Researcher: Which surface of the target, a DUF222 domain-containing protein from Mycobacteriaceae, does this nanobody cover?

Target: MSSNKKQVIAALDAAEASYRQLAALPLEALTRPEKTELLKRLGEIDKKMVALDRRLIGQLITQDDPAMFGWTSWADVLSRRLRISPGEAQKRIAEAMSA

Starting nanobody: DVQLVESGGGLVQPGGSLRLSCAASESIASIDLMAWYRQGPGEQRELVAVIFDSGTTFYADSVKGRFTISRDNAKNMVYLLMSNLRPEDTAVYYCNRSRRGPWGQGTQVTVSS

Computed backbone of the complex, before any changes:
Amino acid sequence: MSSNKKQVIAALDAAEASYRQLAALPLEALTRPEKTELLKRLGEIDKKMVALDRRLIGQLITQDDPAMFGWTSWADVLSRRLRISPGEAQKRIAEAMSA
Amino acid sequence: DVQLVESGGGLVQPGGSLRLSCAASESIASIDLMAWYRQGPGEQRELVAVIFDSGTTFYADSVKGRFTISRDNAKNMVYLLMSNLRPEDTAVYYCNRSRRGPWGQGTQVTVSS
Repeated sequence: MSSNKKQVIAALDAAEASYRQLAALPLEALTRPEKTELLKRLGEIDKKMVALDRRLIGQLITQDDPAMFGWTSWADVLSRRLRISPGEAQKRIAEAMSA
Repeated sequence: DVQLVESGGGLVQPGGSLRLSCAASESIASIDLMAWYRQGPGEQRELVAVIFDSGTTFYADSVKGRFTISRDNAKNMVYLLMSNLRPEDTAVYYCNRSRRGPWGQGTQVTVSS
């Protein structure tokens, strides 16, 4: 358990470091084809991150109860924890249930 | 534990309609969401529709515009109104709080000409 938690945290730290490096680059210097390829690659990464997010939401709603987090609904749990609207939380819950 | 019993399935022709019912043994007013799933022959169980305690609904793309989920908290019932049925809708339909078991026996819907 603690070993798995440490691995997850390290992976998140590495992802944040990669983001900071990319965000600091002078992207205006890219050619039009290079910008287009970057947009494509970023979109692919985003889809993978969304898929991971939905998998975790699906695990929570299948294995736990919102009352364990002090709330009456998963929409309230997610809305508060992720700082998103209740409507966006419901959309993510429905998508997680579809996976 | 809340017991859920599905009913209302049957044999219908393409283009027909059915209304499925899910009777709960206890109050559903405090349950944050209820859902219908279905499982066709040789297929995995898939989500059909969700209704939240707020009344907000979501539908699988394959059923949008044809199916309507609703809930009646006073009667402890959840419904699935199915319209313009297609052979692809043939499945056993299940009611559940989420993907969480235990699953009921379901109700068979068969759409054939």

Modeller: Mainly a helical stretch from target Q90 to S98, plus nearby residues including D64, S73 and W74. Numbering is sequential along each chain, with no antibody scheme. All structures and outcomes here are computed predictions of the interface, not measurements. Each mutant is compared with the parent, the best design so far.

Researcher: Would F58W/R99M be considered affinity-maturing?

Modeller: No, it erodes predicted affinity. In the parent, CDR2's F58 rests on target A94, while CDR3's R99 only grazes the target around T62 and M97. The mutant has no reliable pose, leaving the cause unclear.

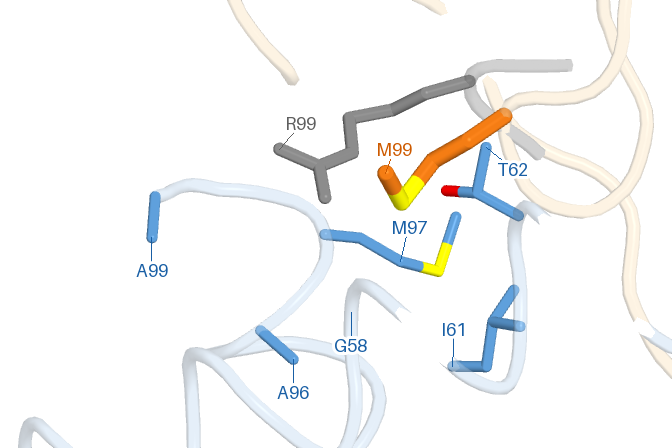
R99M near target T62 and M97, with the old side chain gray, the new one orange and target residues blue. Here and below, any dashes link polar atoms that lie close in one sampled model; the discussion ignores those that don't recur across predictions.

Researcher: Is D32N/L33Q/F58E likely to harm binding?

Modeller: Yes, it is predicted to be very harmful, with no dependable pose. CDR1's D32 normally hydrogen-bonds to the target's W74 backbone, while L33 and F58 cover target M97 and A94. Making those two hydrophobic contacts polar is plausibly costly.

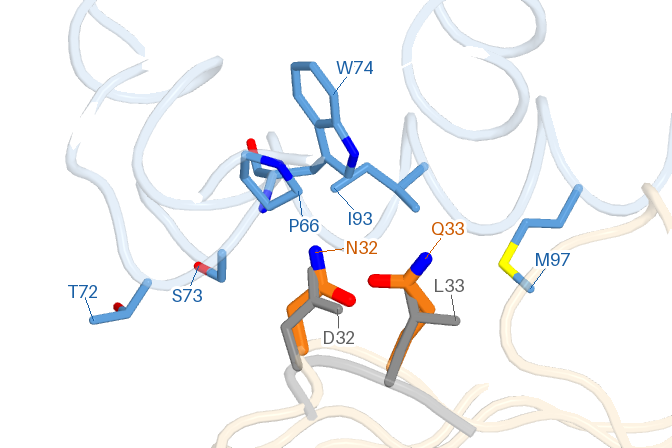
D32N/L33Q near target S73, W74 and M97.

Researcher: How does predicted affinity change with V50R/T56R/S98R?

Modeller: It falls sharply, and the pose becomes uncertain. In the parent's CDR2, V50 sits against target M97 and T56 hydrogen-bonds to target Q90; binder S98 hardly makes contact. Three long, charged arginines may not fit.

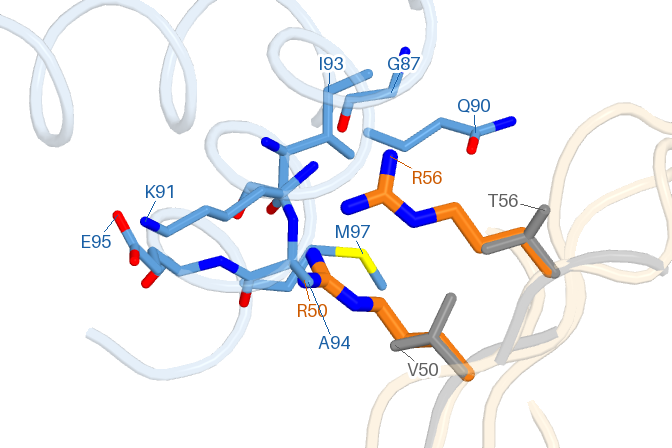
V50R/T56R near target Q90, A94 and M97.

Researcher: Would L33I/R99M mature affinity?

Modeller: Yes, predicted affinity improves, and this becomes the parent. I33 keeps the contact with target M97 and adds W74. M99 settles against target G58, I61 and M97, where arginine only skimmed. A flexible, uncharged side chain seems to suit this hydrophobic patch, though R99M did not help alongside F58W.

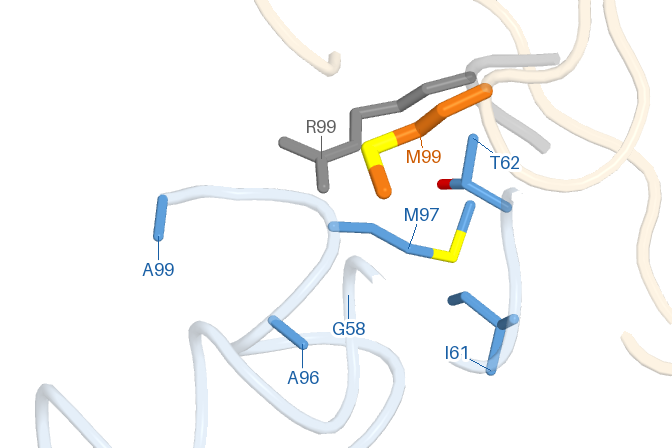
R99M near target G58, I61 and M97.

Researcher: Is I33V/F52P/S98D likely to be harmful?

Modeller: Yes, severely so in the prediction, which finds no convincing pose. Valine shortens the side chain touching target W74 and M97, proline removes the CDR2 ring lying on target Q90 and I93, and aspartate brings charge near target I61. Any could contribute.

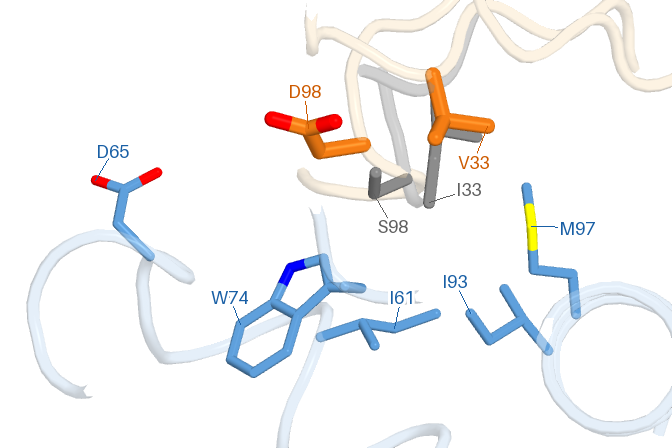
I33V/S98D near target I61, W74 and M97.

Researcher: What happens to predicted affinity with T56L/M99L?

Modeller: It drops steeply, leaving no trustworthy pose. Leucine cannot make T56's hydrogen bond to target Q90, and its branching may fit target I61 and M97 less well than methionine does. The effects cannot be separated.

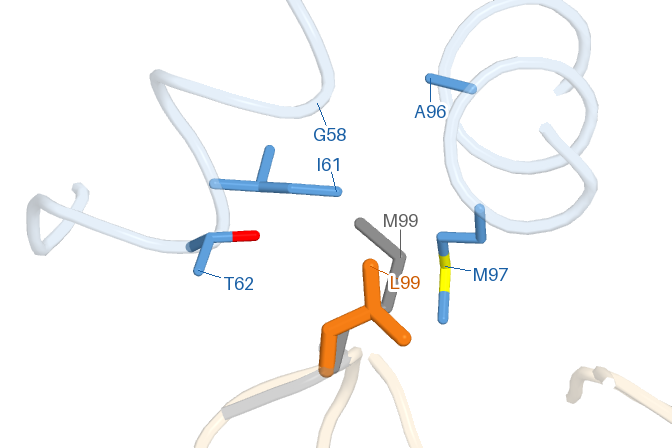
M99L near target G58, I61 and M97.

Researcher: Would D53Y/S54T, in CDR2, count as affinity-maturing?

Modeller: No, predicted affinity stays about flat, so the parent stands. Y53 lies against target T72 and S73, and binder S98 gains a hydrogen bond to the target's I61 backbone. But T54 loses serine's bond to target Q90, and M99 leaves target G58. These may cancel out.

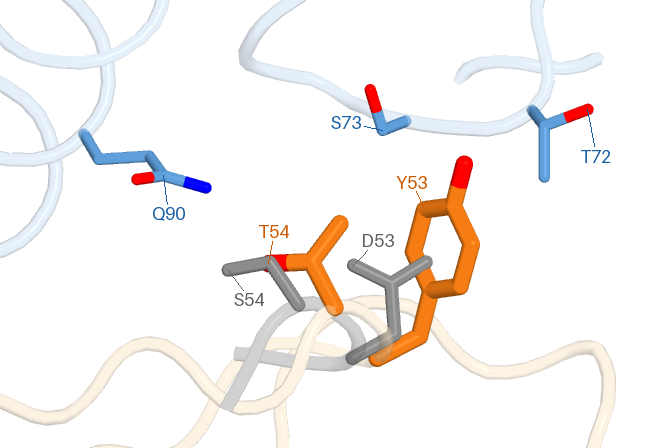
D53Y/S54T near target T72, S73 and Q90.

Researcher: Is D32N/R100Y likely to hurt binding?

Modeller: Yes, the prediction is weaker binding. N32 still touches target S73 but loses the bond to W74's backbone. In CDR3, Y100 stays on target T62 but gives up arginine's hydrogen bond to the D64 backbone and salt bridge to D65. I33 and M99 also lose contact with target W74 and I61, respectively. The original charged residues probably help anchor both loops.

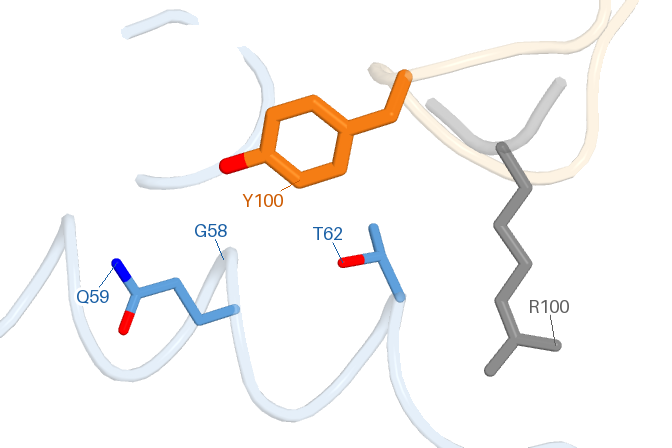
R100Y near target G58, Q59 and T62.

Researcher: Describe the predicted change from D53Q/S54D/S98N.

Modeller: Predicted affinity rises, making this the parent. Q53 merely brushes target T72, and D54 preserves the hydrogen bond to target Q90. N98 bonds to the target's I61 backbone, which the parent's serine hardly reached. The longer amide may help, but no mutant isolates it.

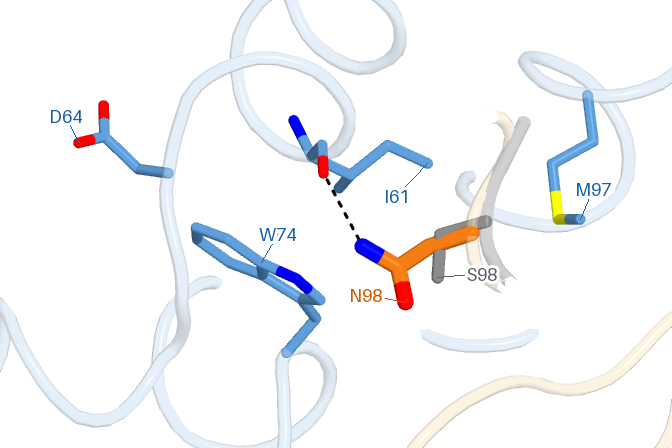
S98N near target I61, D64, W74 and M97.

Researcher: Would Q53E/N98Y mature affinity?

Modeller: No, it greatly erodes predicted affinity, and no clear pose emerges. Q53 has little contact to lose, so I suspect the bulky tyrosine, which replaces the amide bonded to target I61.

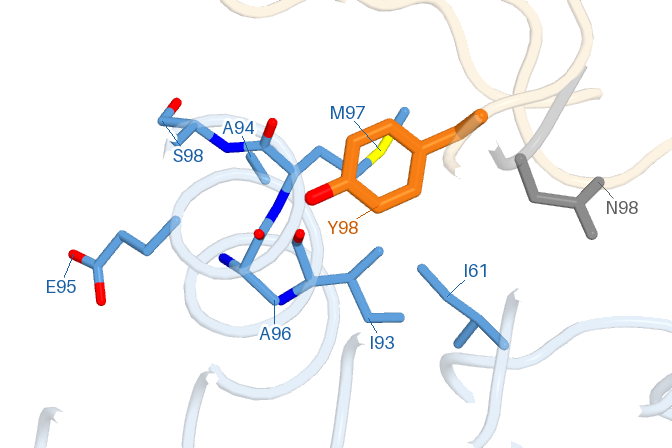
N98Y near target I61, A94 and M97.

Researcher: Is F58W/G101S likely to be harmful?

Modeller: No, it is predicted to be beneficial and becomes the parent. F58 touched target Q90, K91 and A94, whereas W58 keeps only A94. S101, in CDR3, makes no stable contact. I33 gains target I61, while T56 loses its hydrogen bond to target Q90. These contacts do not readily explain the gain. F58W fared worse in the earlier pairing, so context may matter.

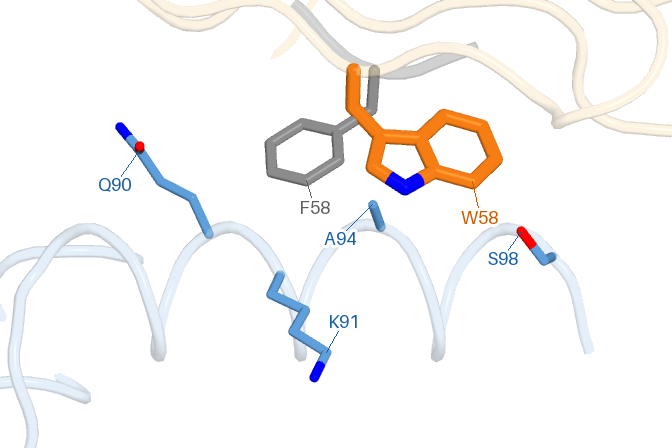
F58W near target Q90, K91 and A94.

Researcher: How does predicted affinity respond to F52L/W58E?

Modeller: It falls a long way, with no credible pose. The aromatic rings covering target Q90, I93 and A94 both go, probably stripping away much of CDR2's hydrophobic contact.

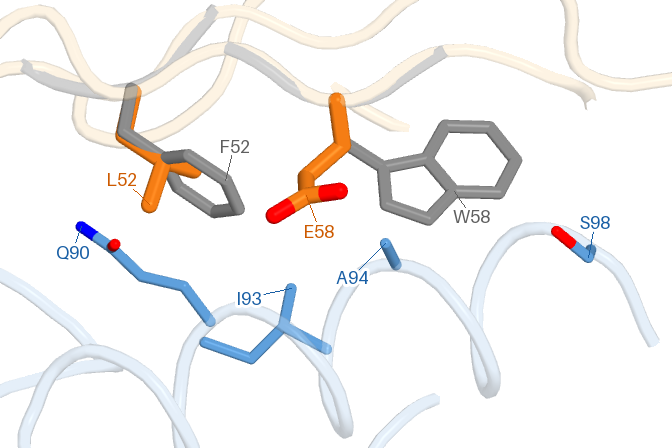
F52L/W58E near target Q90, I93 and A94.

Researcher: Would M34L/T56I be affinity-maturing?

Modeller: No, predicted affinity is essentially unchanged, and the parent stays. CDR1 position 34 makes no lasting contact either way. I56 rests on target Q90 as threonine does, and this parent has no hydrogen bond there to lose.

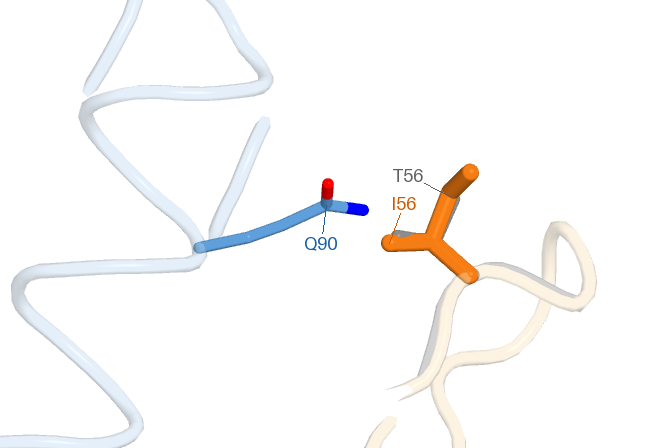
T56I beside target Q90.

Researcher: Is A35W/F52I likely to harm binding?

Modeller: Yes, it is predicted to do major harm, and the pose is unresolved. CDR1's small A35 just reaches target M97, so tryptophan may crowd that spot, while isoleucine removes the ring on target Q90 and I93.

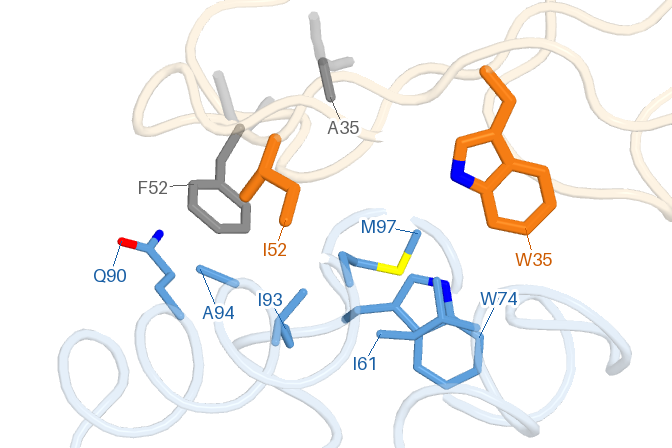
A35W/F52I near target Q90, I93 and M97.

Researcher: Describe the predicted change from T56I/T57P.

Modeller: Predicted affinity holds roughly steady, so neither is kept. I56 again lies against target Q90, and neighbouring position 57 has no persistent contact as threonine or proline.

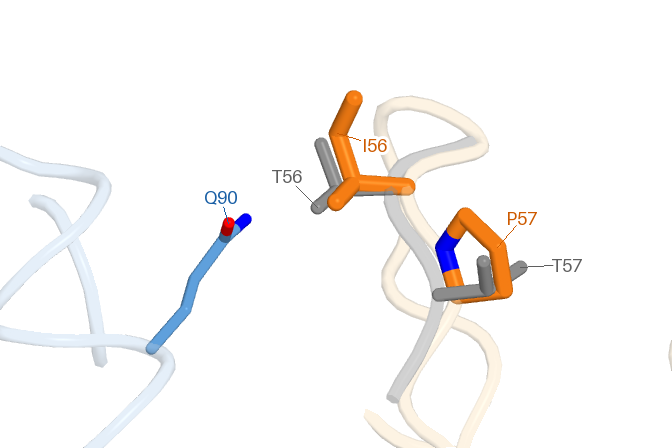
T56I/T57P beside target Q90.

Researcher: Would D32S/D54G mature affinity?

Modeller: No, predicted affinity declines. Both shorter residues disengage, losing the hydrogen bonds to target W74 and Q90, and T56 also leaves Q90. New contacts from binder I33, Y37 and L47 to target W74, M97 and A94, respectively, apparently fail to compensate.

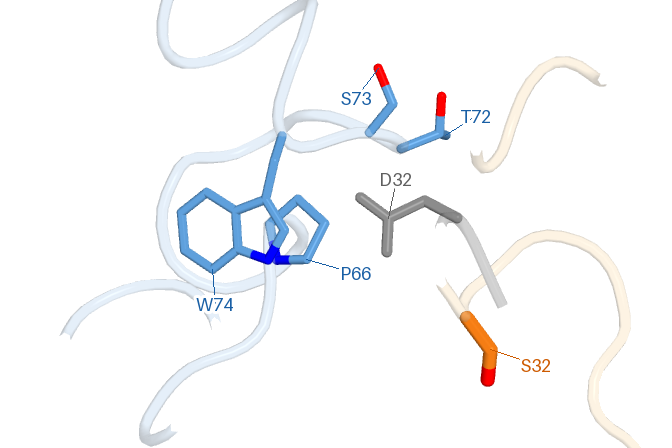
D32S near target S73 and W74.

Researcher: Which design is best overall?

Modeller: The one carrying L33I/D53Q/S54D/F58W/S98N/R99M/G101S. Its predicted binding is far better than the starting nanobody's, with moderate confidence in the interface.

Best design: DVQLVESGGGLVQPGGSLRLSCAASESIASIDIMAWYRQGPGEQRELVAVIFQDGTTWYADSVKGRFTISRDNAKNMVYLLMSNLRPEDTAVYYCNRNMRSPWGQGTQVTVSS

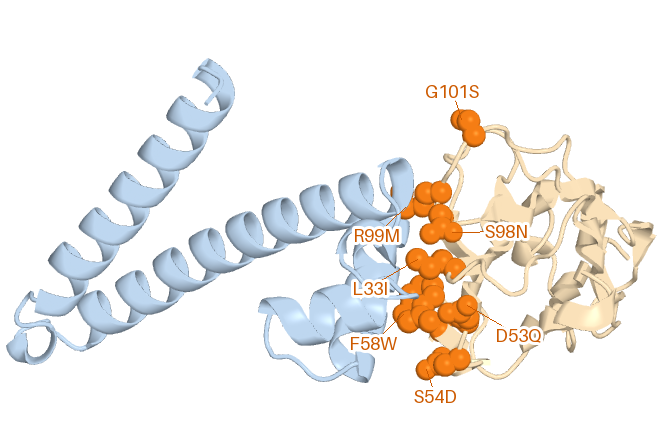
The final complex, with the target pale blue, the binder pale orange and side chains that differ from the start as orange spheres.

Researcher: What does this target want from a binder?

Modeller: The predictions favor hydrophobic cover for target M97, from binder I33, M99, V50 and framework L47, with I33 and M99 also reaching target I61. They favor aromatics at binder 52 and 58, over target I93 and A94. Around these sit hydrogen-bonding side chains: D32 to the target's W74 backbone, D54 to its Q90, and R100 to its T62 and D64 backbone. Binder 98 seems to suit a modest, neutral polar residue, while 56 accepts threonine or isoleucine in the best design.

Since substitutions came in groups, the cautions are inferences: avoid charge at binder 50 and 58, bulk at 35 and 98, losing the ring at 52, and replacing D32 or R100.